# Mutating a nanobody against an Archaeoglobales nucleotidyltransferase domain

The target, a nucleotidyltransferase domain from Archaeoglobales: MIYQPALSETKRAAIDEFVRELMKRYGERVKRVILFGSVARGDIHSESDIDVLIIGSLTLDDVIGISYPILLKYGELISPHIMSEEHYSMLKSRNSGFIKSVEREGIVLV

The starting nanobody, numbered sequentially along its chain: EVQLVESGGGVVQPGGSLRLSCVASRITISGSSMAWYRQTPGNQRDWLATIITEGITNYADSVKGRFTVSRDNAKNTVYLQMNSLRPEDTALYYCRDLWNNYWGQGTLVTVSS

Here is the predicted structure of the unmutated complex.
Amino acid sequence: MIYQPALSETKRAAIDEFVRELMKRYGERVKRVILFGSVARGDIHSESDIDVLIIGSLTLDDVIGISYPILLKYGELISPHIMSEEHYSMLKSRNSGFIKSVEREGIVLV
Amino acid sequence: EVQLVESGGGVVQPGGSLRLSCVASRITISGSSMAWYRQTPGNQRDWLATIITEGITNYADSVKGRFTVSRDNAKNTVYLQMNSLRPEDTALYYCRDLWNNYWGQGTLVTVSS
């Protein structure tokens, strides 16, 4: 079995707290939360952002209210990308390269 | 060596239930998020359920209300309770340690009359 690099403890803690707070505050408005980008691919650097796709009826301000304290606490930047369920479905039906990449490589948390 | 070992698969009739187990060795899963996937031949692995470190659970729409993920940290084990099974649930089921990036070898579930 080939060992692959583990996600750092600070990134794990940041993601865990992010999902906890997001679902606590806005759970009824969250459809999916998917990690993508370098973290999802296992290509992790200490300076890498944590890219998240949030499908739901939220604003950027809603999410920054959670991600900013996490940045202060753990030094980990969660980089949110927010879209509605309708917008996600439309991009998927148009074969968006971004959506295809997320569906291929993403780690679904919610 | 680190291993995730799934068990509990088998043959069951439609409407039946199975409980899958995933036991970890050489790593502790209490500090990690765990997930279940399934795969049919010629297809990508499909996400089914995730359990976050604090016990928050999330499910794919296709299994929501029928499947329940849980964990027992003292036994270093994660479970998938599968109820109201359908023929389309026939697949090889895998557990995954998301933060340590390990996969199990899979356990086969066959739902047929």

All structures here are computer models, and the effects on binding are predicted from their interfaces, not measured.

1. Threonine in place of Ile52 and serine in place of Glu54, both in the binder's CDR2, are predicted to stabilize the complex. Ile52 lies against target Val19 and Leu109, and Glu54 against target Arg20; their smaller replacements keep only a glancing contact from Thr52 to target Asp16. These losses do not explain the gain, nor can either mutation be credited alone. This mutant becomes the incumbent, the design on which the next mutant is built and against which it is judged.

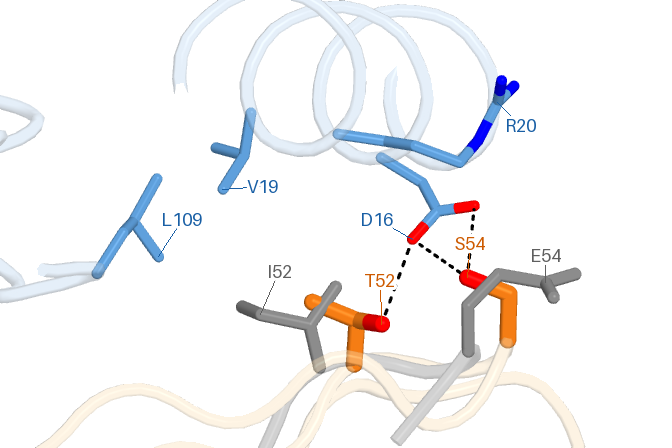
Thr52 and Ser54 replace Ile52 and Glu54 near target Asp16, Val19, Arg20 and Leu109, with old side chains gray, new ones orange and target residues blue. Each close-up shows one of several predicted models, with close polar atoms joined by dashes; a bond that most other predictions lack is treated as absent in the text.

2. Glutamine in place of Arg96 and leucine in place of Trp99, both in CDR3, seem to hurt predicted binding badly. Arg96 only grazes target Ile107, but Trp99 pairs its backbone with target Leu7 and nestles among Leu7, Arg12, Ile15, Leu35, Ile107 and Leu109. Leucine may be too small for this largely hydrophobic site, although the mutant cannot be placed reliably and either mutation could be responsible.

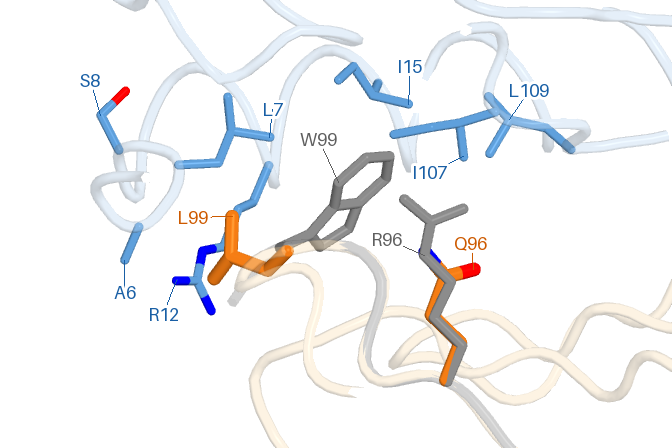
Leucine for Trp99 and glutamine for Arg96, laid onto the incumbent's pose near target Leu7, Arg12, Ile15, Ile107 and Leu109.

3. Aspartate in place of Ser54 and arginine in place of Ile56 leave the binder's predicted hold looser than the incumbent's. Ser54 has no consistent partner, and Asp54 just reaches target Arg20. Arg56 rests against Arg20 as the isoleucine does, but brings two positive charges together, a plausible cause of the loss.

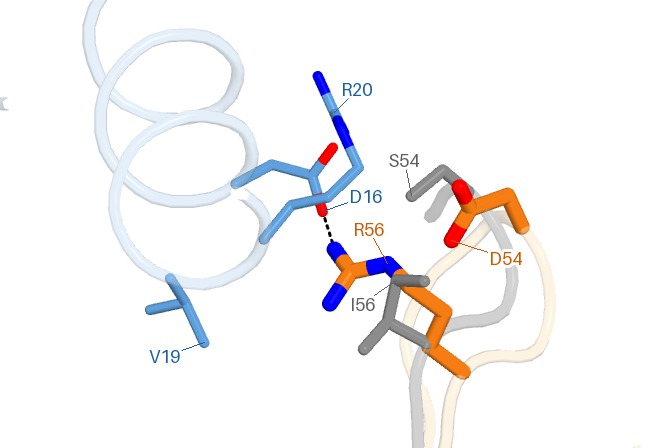
Arginine for Ile56 and aspartate for Ser54, with target Asp16, Val19 and Arg20.

4. The computed outcome of aspartate in place of Thr52 and phenylalanine in place of Trp99 is a less stable complex. Asp52 gains a salt bridge to target Arg20 but sits near the like charge of target Asp16. Phe99 loses the backbone pairing with target Leu7 and no longer reaches Leu35, Ile107 or Leu109. These costs apparently outweigh both the salt bridge and a new hydrogen bond from binder Thr50 to the target's Leu109 backbone.

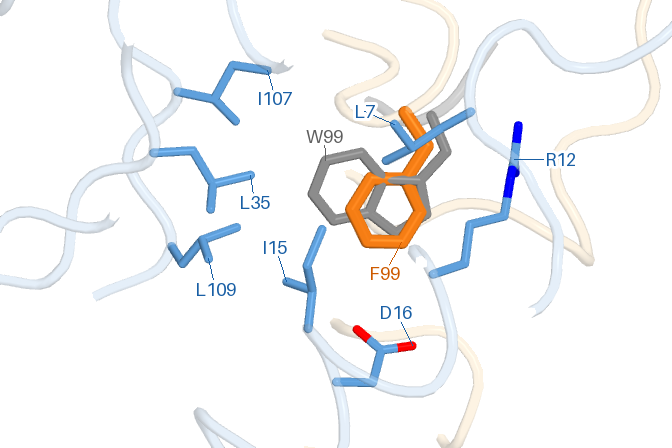
Phenylalanine for Trp99, among target Leu7, Arg12, Ile15, Asp16, Leu35, Ile107 and Leu109.

5. Serine in place of Arg96 looks very damaging to predicted binding. No dependable pose emerges, a result that the arginine's faint contact with target Ile107 does not explain. Arg96 may instead support the shape of CDR3. Since changing it alone is so costly, mutant 2 cannot be blamed simply on losing tryptophan.

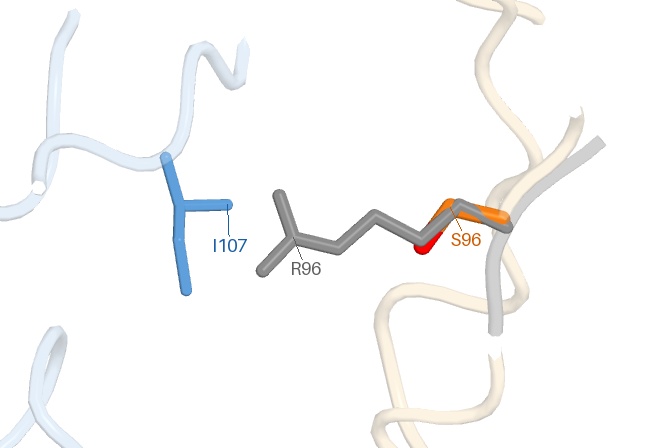
Serine for Arg96, beside target Ile107.

6. Phenylalanine in place of Tyr59, in CDR2, tightens the modelled grip on the target. The mutation removes only a hydroxyl, and both residues merely brush target Arg32, so the contacts offer no explanation. Phe59 joins Thr52 and Ser54 in the new incumbent.

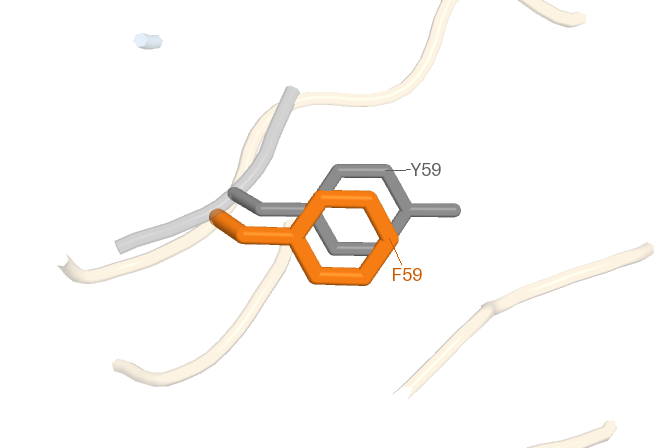
Phenylalanine for Tyr59, with no target residue near enough to be drawn.

7. Tryptophan in place of Gly31, in CDR1, and tyrosine in place of Trp99 are predicted to destabilize the complex greatly. The backbone hydrogen bond from Gly31 to target Arg12 disappears. Tyr99 keeps the pairing with target Leu7 and bonds to Asp16, but loses Leu35, Ile107 and Leu109. The binder shifts, breaking hydrogen bonds from its Ser54 to target Asp16 and from its Asn58 to the target's Leu109 backbone. Added bulk at 31 and poorer filling at 99 may both contribute.

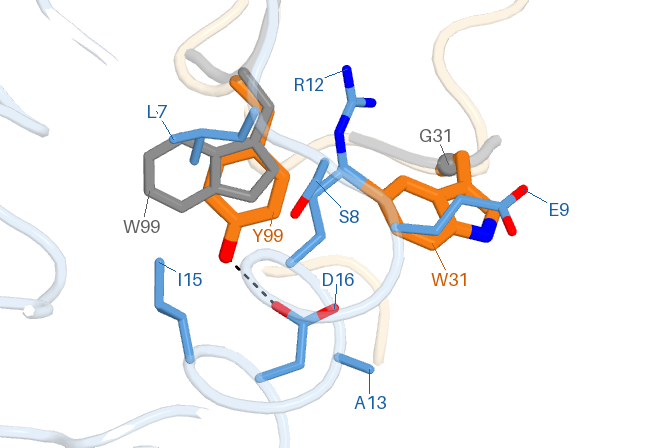
Tyrosine for Trp99 and tryptophan for Gly31, near target Leu7, Arg12, Ile15 and Asp16.

8. Aspartate in place of Ser54 and phenylalanine in place of Trp99 appear to weaken predicted binding severely. Position 54 trades its hydrogen bond to target Asp16 for a like-charge encounter, though it gains a salt bridge to target Arg20. Phe99 again falls short of target Leu35, Ile107 and Leu109. The pose moves, and binder Gly31 and Asn58 lose their usual hydrogen bonds, the latter turning to the target's Lys31 backbone. As in mutant 4, bridging to Arg20 seems insufficient compensation.

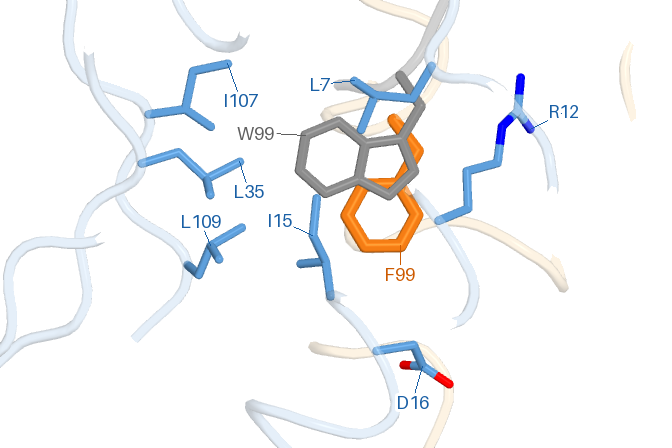
Phenylalanine for Trp99, with target Leu7, Arg12, Ile15, Asp16, Leu35, Ile107 and Leu109.

9. Tyrosine in place of Thr53 and lysine in place of Asn101 leave the expected hold far looser. In the incumbent, Thr53 in CDR2 hydrogen-bonds to target Asp16, while Asn101 in CDR3 skims target Pro5. A large ring might disrupt that short-range bond, but the mutant's position is too uncertain to tell which mutation matters.

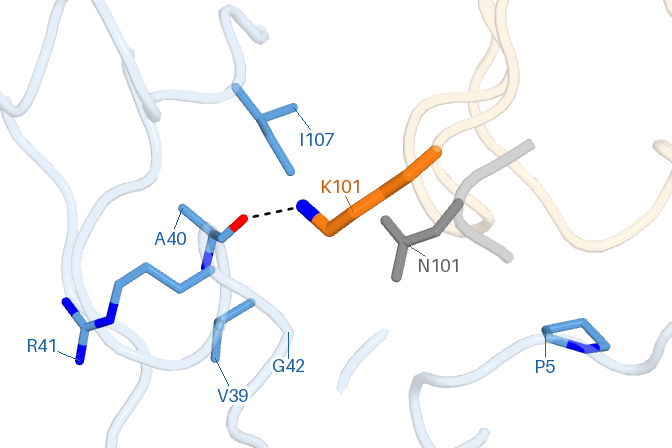
Lysine for Asn101, near target Pro5, Val39, Ala40, Arg41, Gly42 and Ile107.

10. With asparagine in place of Thr52, the complex is computed to be less stable. Either residue makes only marginal contact with target Asp16, yet binder Thr50 comes away from target Leu109 and binder Ser54 loses its bond to Asp16. Threonine's compact, branched shape may help position its CDR2 neighbors.

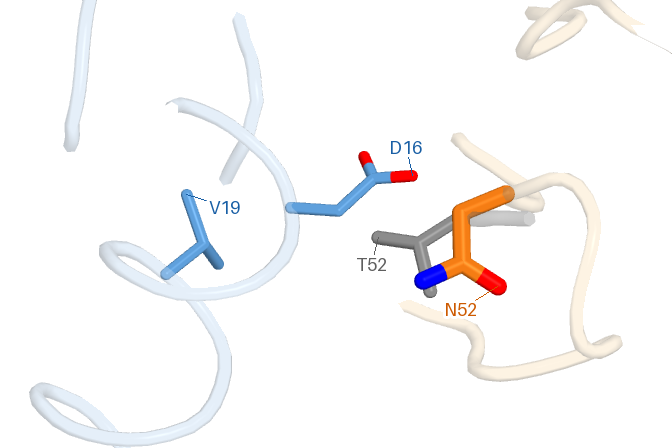
Asparagine for Thr52, beside target Asp16 and Val19.

11. Serine in place of Thr52 and arginine in place of Ser54 seem highly detrimental to predicted binding. The mutant finds no convincing orientation, so its contacts are unknown. It gives up both the branch at 52 and the small serine that bonds to target Asp16. Arginine could in principle pair with Asp16, but it is long, and the target's Arg20 lies one helical turn away.

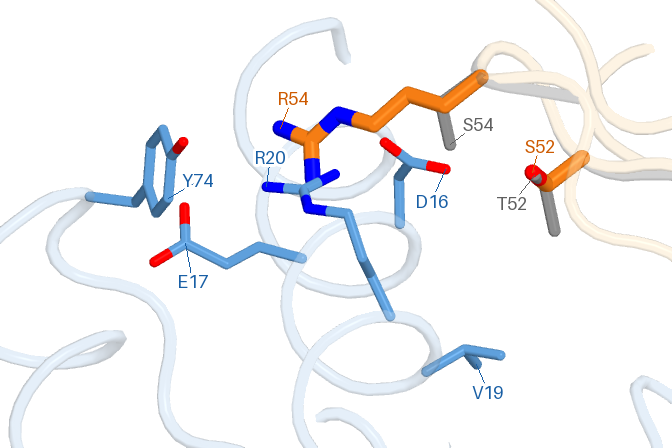
Arginine for Ser54 and serine for Thr52, superimposed on the incumbent's pose near target Asp16, Glu17, Val19 and Arg20.

12. Proline in place of Leu98 greatly loosens the modelled hold. Both residues lie against target Ile107, so no lost contact accounts for this. Proline restricts the backbone and lacks an amide hydrogen, which could strain CDR3 immediately before Trp99.

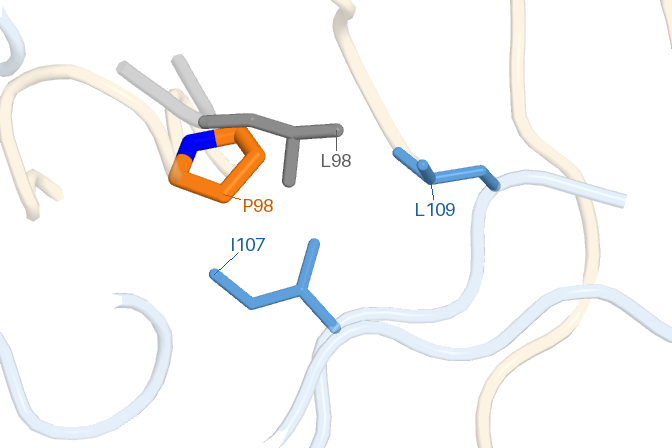
Proline for Leu98, with target Ile107 and Leu109.

13. Valine in place of Thr50, in CDR2, leaves the predicted stability of the complex about the same. Without a hydroxyl, it cannot bond to the target's Val108 backbone, but it keeps contact with Leu109 and adds Val110. The pose shifts: binder Gly31 and Ser54 lose hydrogen bonds, while binder Asn58 gains them to the backbones of target Lys31 and Val110. The exchanges apparently balance, and the incumbent keeps Thr50.

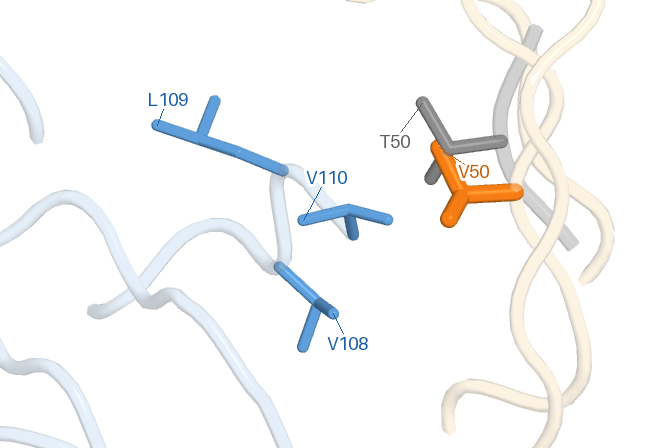
Valine for Thr50, against target Val108, Leu109 and Val110.

14. Leucine in place of the binder's Ser32, in CDR1, and serine in place of Thr53 appear to cut predicted binding sharply. Their own contacts persist: 32 still grazes target Arg12, and 53 still bonds to target Asp16. The losses fall next door, where binder Gly31 and Ser54 release those same target residues. Either mutation may unsettle the loops along this target helix.

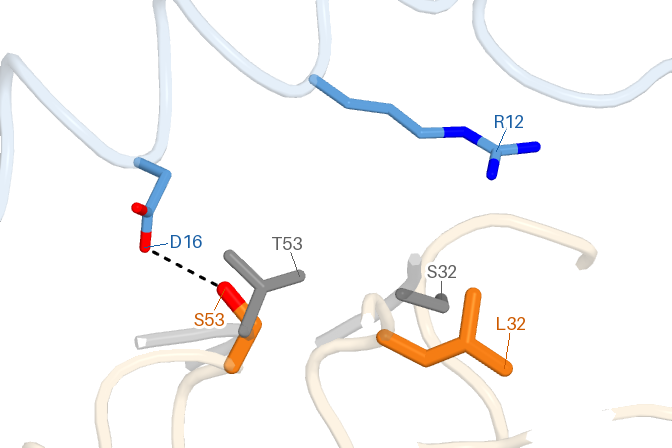
Serine for Thr53 and leucine for Ser32, near target Arg12 and Asp16.

15. Leucine in place of Asn100, in CDR3, leaves the computed hold much weaker. Asn100 hydrogen-bonds to target Arg12, whereas leucine has no polar side-chain group and makes only slight contact with Arg12 and Ala6. Binder Gly31 and Ser54 also lose their hydrogen bonds, and binder Lys64 approaches the like charge of target Lys31. The asparagine probably helps secure the wider polar network.

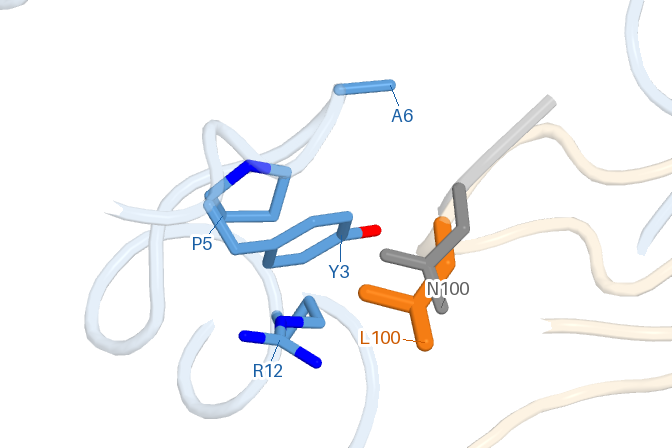
Leucine for Asn100, with target Tyr3, Pro5, Ala6 and Arg12.

16. Phenylalanine in place of Asn100 is predicted to destabilize the complex substantially. The ring settles against target Ala6, but the bond to target Arg12 is gone, again along with the bonds from binder Gly31 and Ser54. Two different hydrophobic residues thus suggest that packing cannot replace hydrogen bonding here.

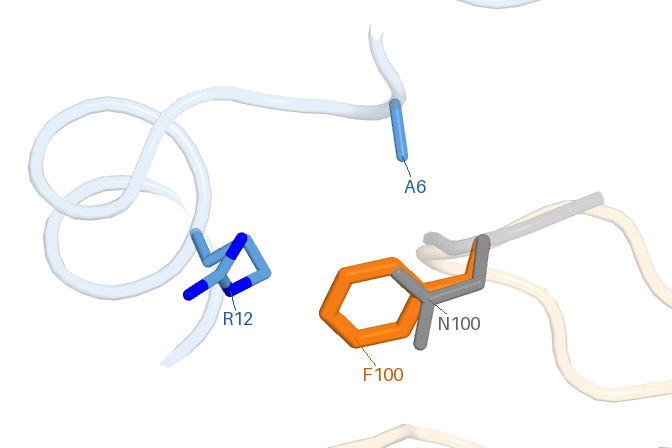
Phenylalanine for Asn100, beside target Ala6 and Arg12.

17. Serine in place of Asn58, in CDR2, seems to help predicted binding. It preserves the hydrogen bond to the target's Leu109 backbone and the contact with Val110. Meanwhile binder Ile56 reaches target Val19, and the backbone of binder Trp99 bonds to target Arg12. The shorter side chain may let the binder seat more snugly. This mutant becomes the incumbent.

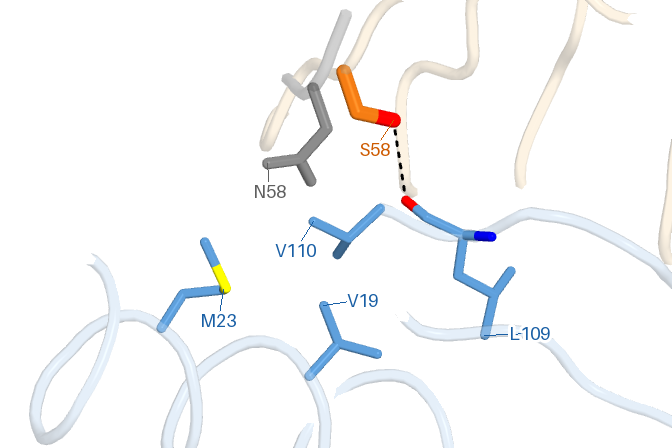
Serine for Asn58, with target Val19, Met23, Leu109 and Val110.

18. Tyrosine in place of the binder's Ser32 and serine in place of Phe59 loosen the predicted grip. Tyr32 makes fuller contact with target Arg12, and position 59 retains a backbone bond to target Arg32. However, binder Ile56 leaves target Arg20, Ser58 loses its bond to target Leu109, and Trp99 its backbone bond to target Arg12. Crowding at 32 or removal of the ring at 59 could be the cause.

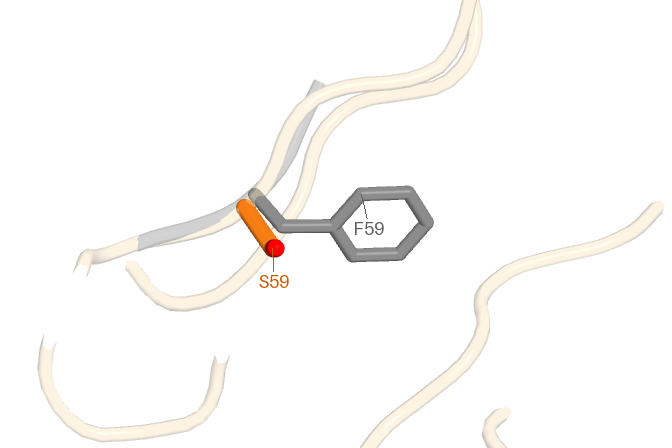
Serine for Phe59, with no target residue within drawing range.

The best design overall is mutant 17, which carries Thr52, Ser54, Ser58 and Phe59 and is predicted, with a confidently modelled interface, to bind far better than the starting nanobody.

Its sequence: EVQLVESGGGVVQPGGSLRLSCVASRITISGSSMAWYRQTPGNQRDWLATITTSGITSFADSVKGRFTVSRDNAKNTVYLQMNSLRPEDTALYYCRDLWNNYWGQGTLVTVSS

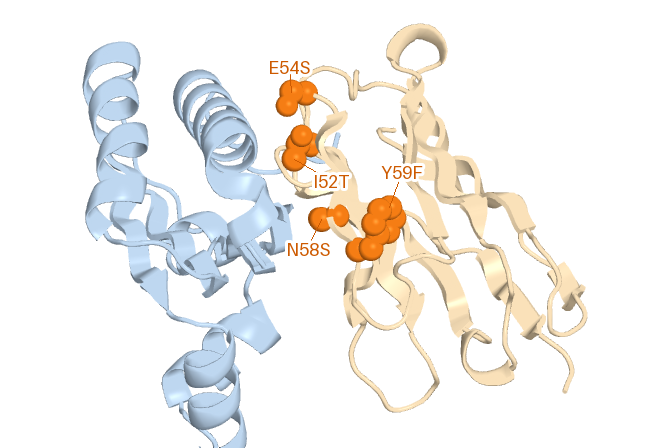
The whole final complex, with the target pale blue, the binder pale orange and side chains that differ from the start as orange spheres.

The predictions favor a binder that fills the hydrophobic site between the target's helix and strands while hydrogen-bonding around it. In CDR3, that means tryptophan at 99 reaching target Leu7, Ile15, Leu35, Ile107 and Leu109, although every replacement for it is tested alongside another mutation. They also favor leucine at 98 against target Ile107, arginine at 96 despite its scant contact, and asparagine at 100, which shares target Arg12 with the backbones of binder Gly31 and Trp99.

In CDR2, the preference is mostly for small hydroxyl-bearing residues: threonine at 52 and 53, serine at 54 facing target Asp16, and serine at 58 bonding to the target's Leu109 backbone. Position 50 accepts threonine or valine, isoleucine at 56 covers target Val19, Arg20 and Met23, and phenylalanine is preferred to tyrosine at 59. The framework's Trp47, against target Arg32 and Val108, and Asp61, salt-bridged to target Lys31 and Arg32, complete the interface but are never varied.

Single mutations argue against serine at 96, proline at 98, hydrophobic residues at 100 and asparagine at 52. Paired mutations suggest, less firmly, avoiding smaller residues at 99, added bulk at binder positions 31, 32 and 53, and new charges at 52, 54 or 56, where the target presents acidic Asp16 and basic Arg20 side by side.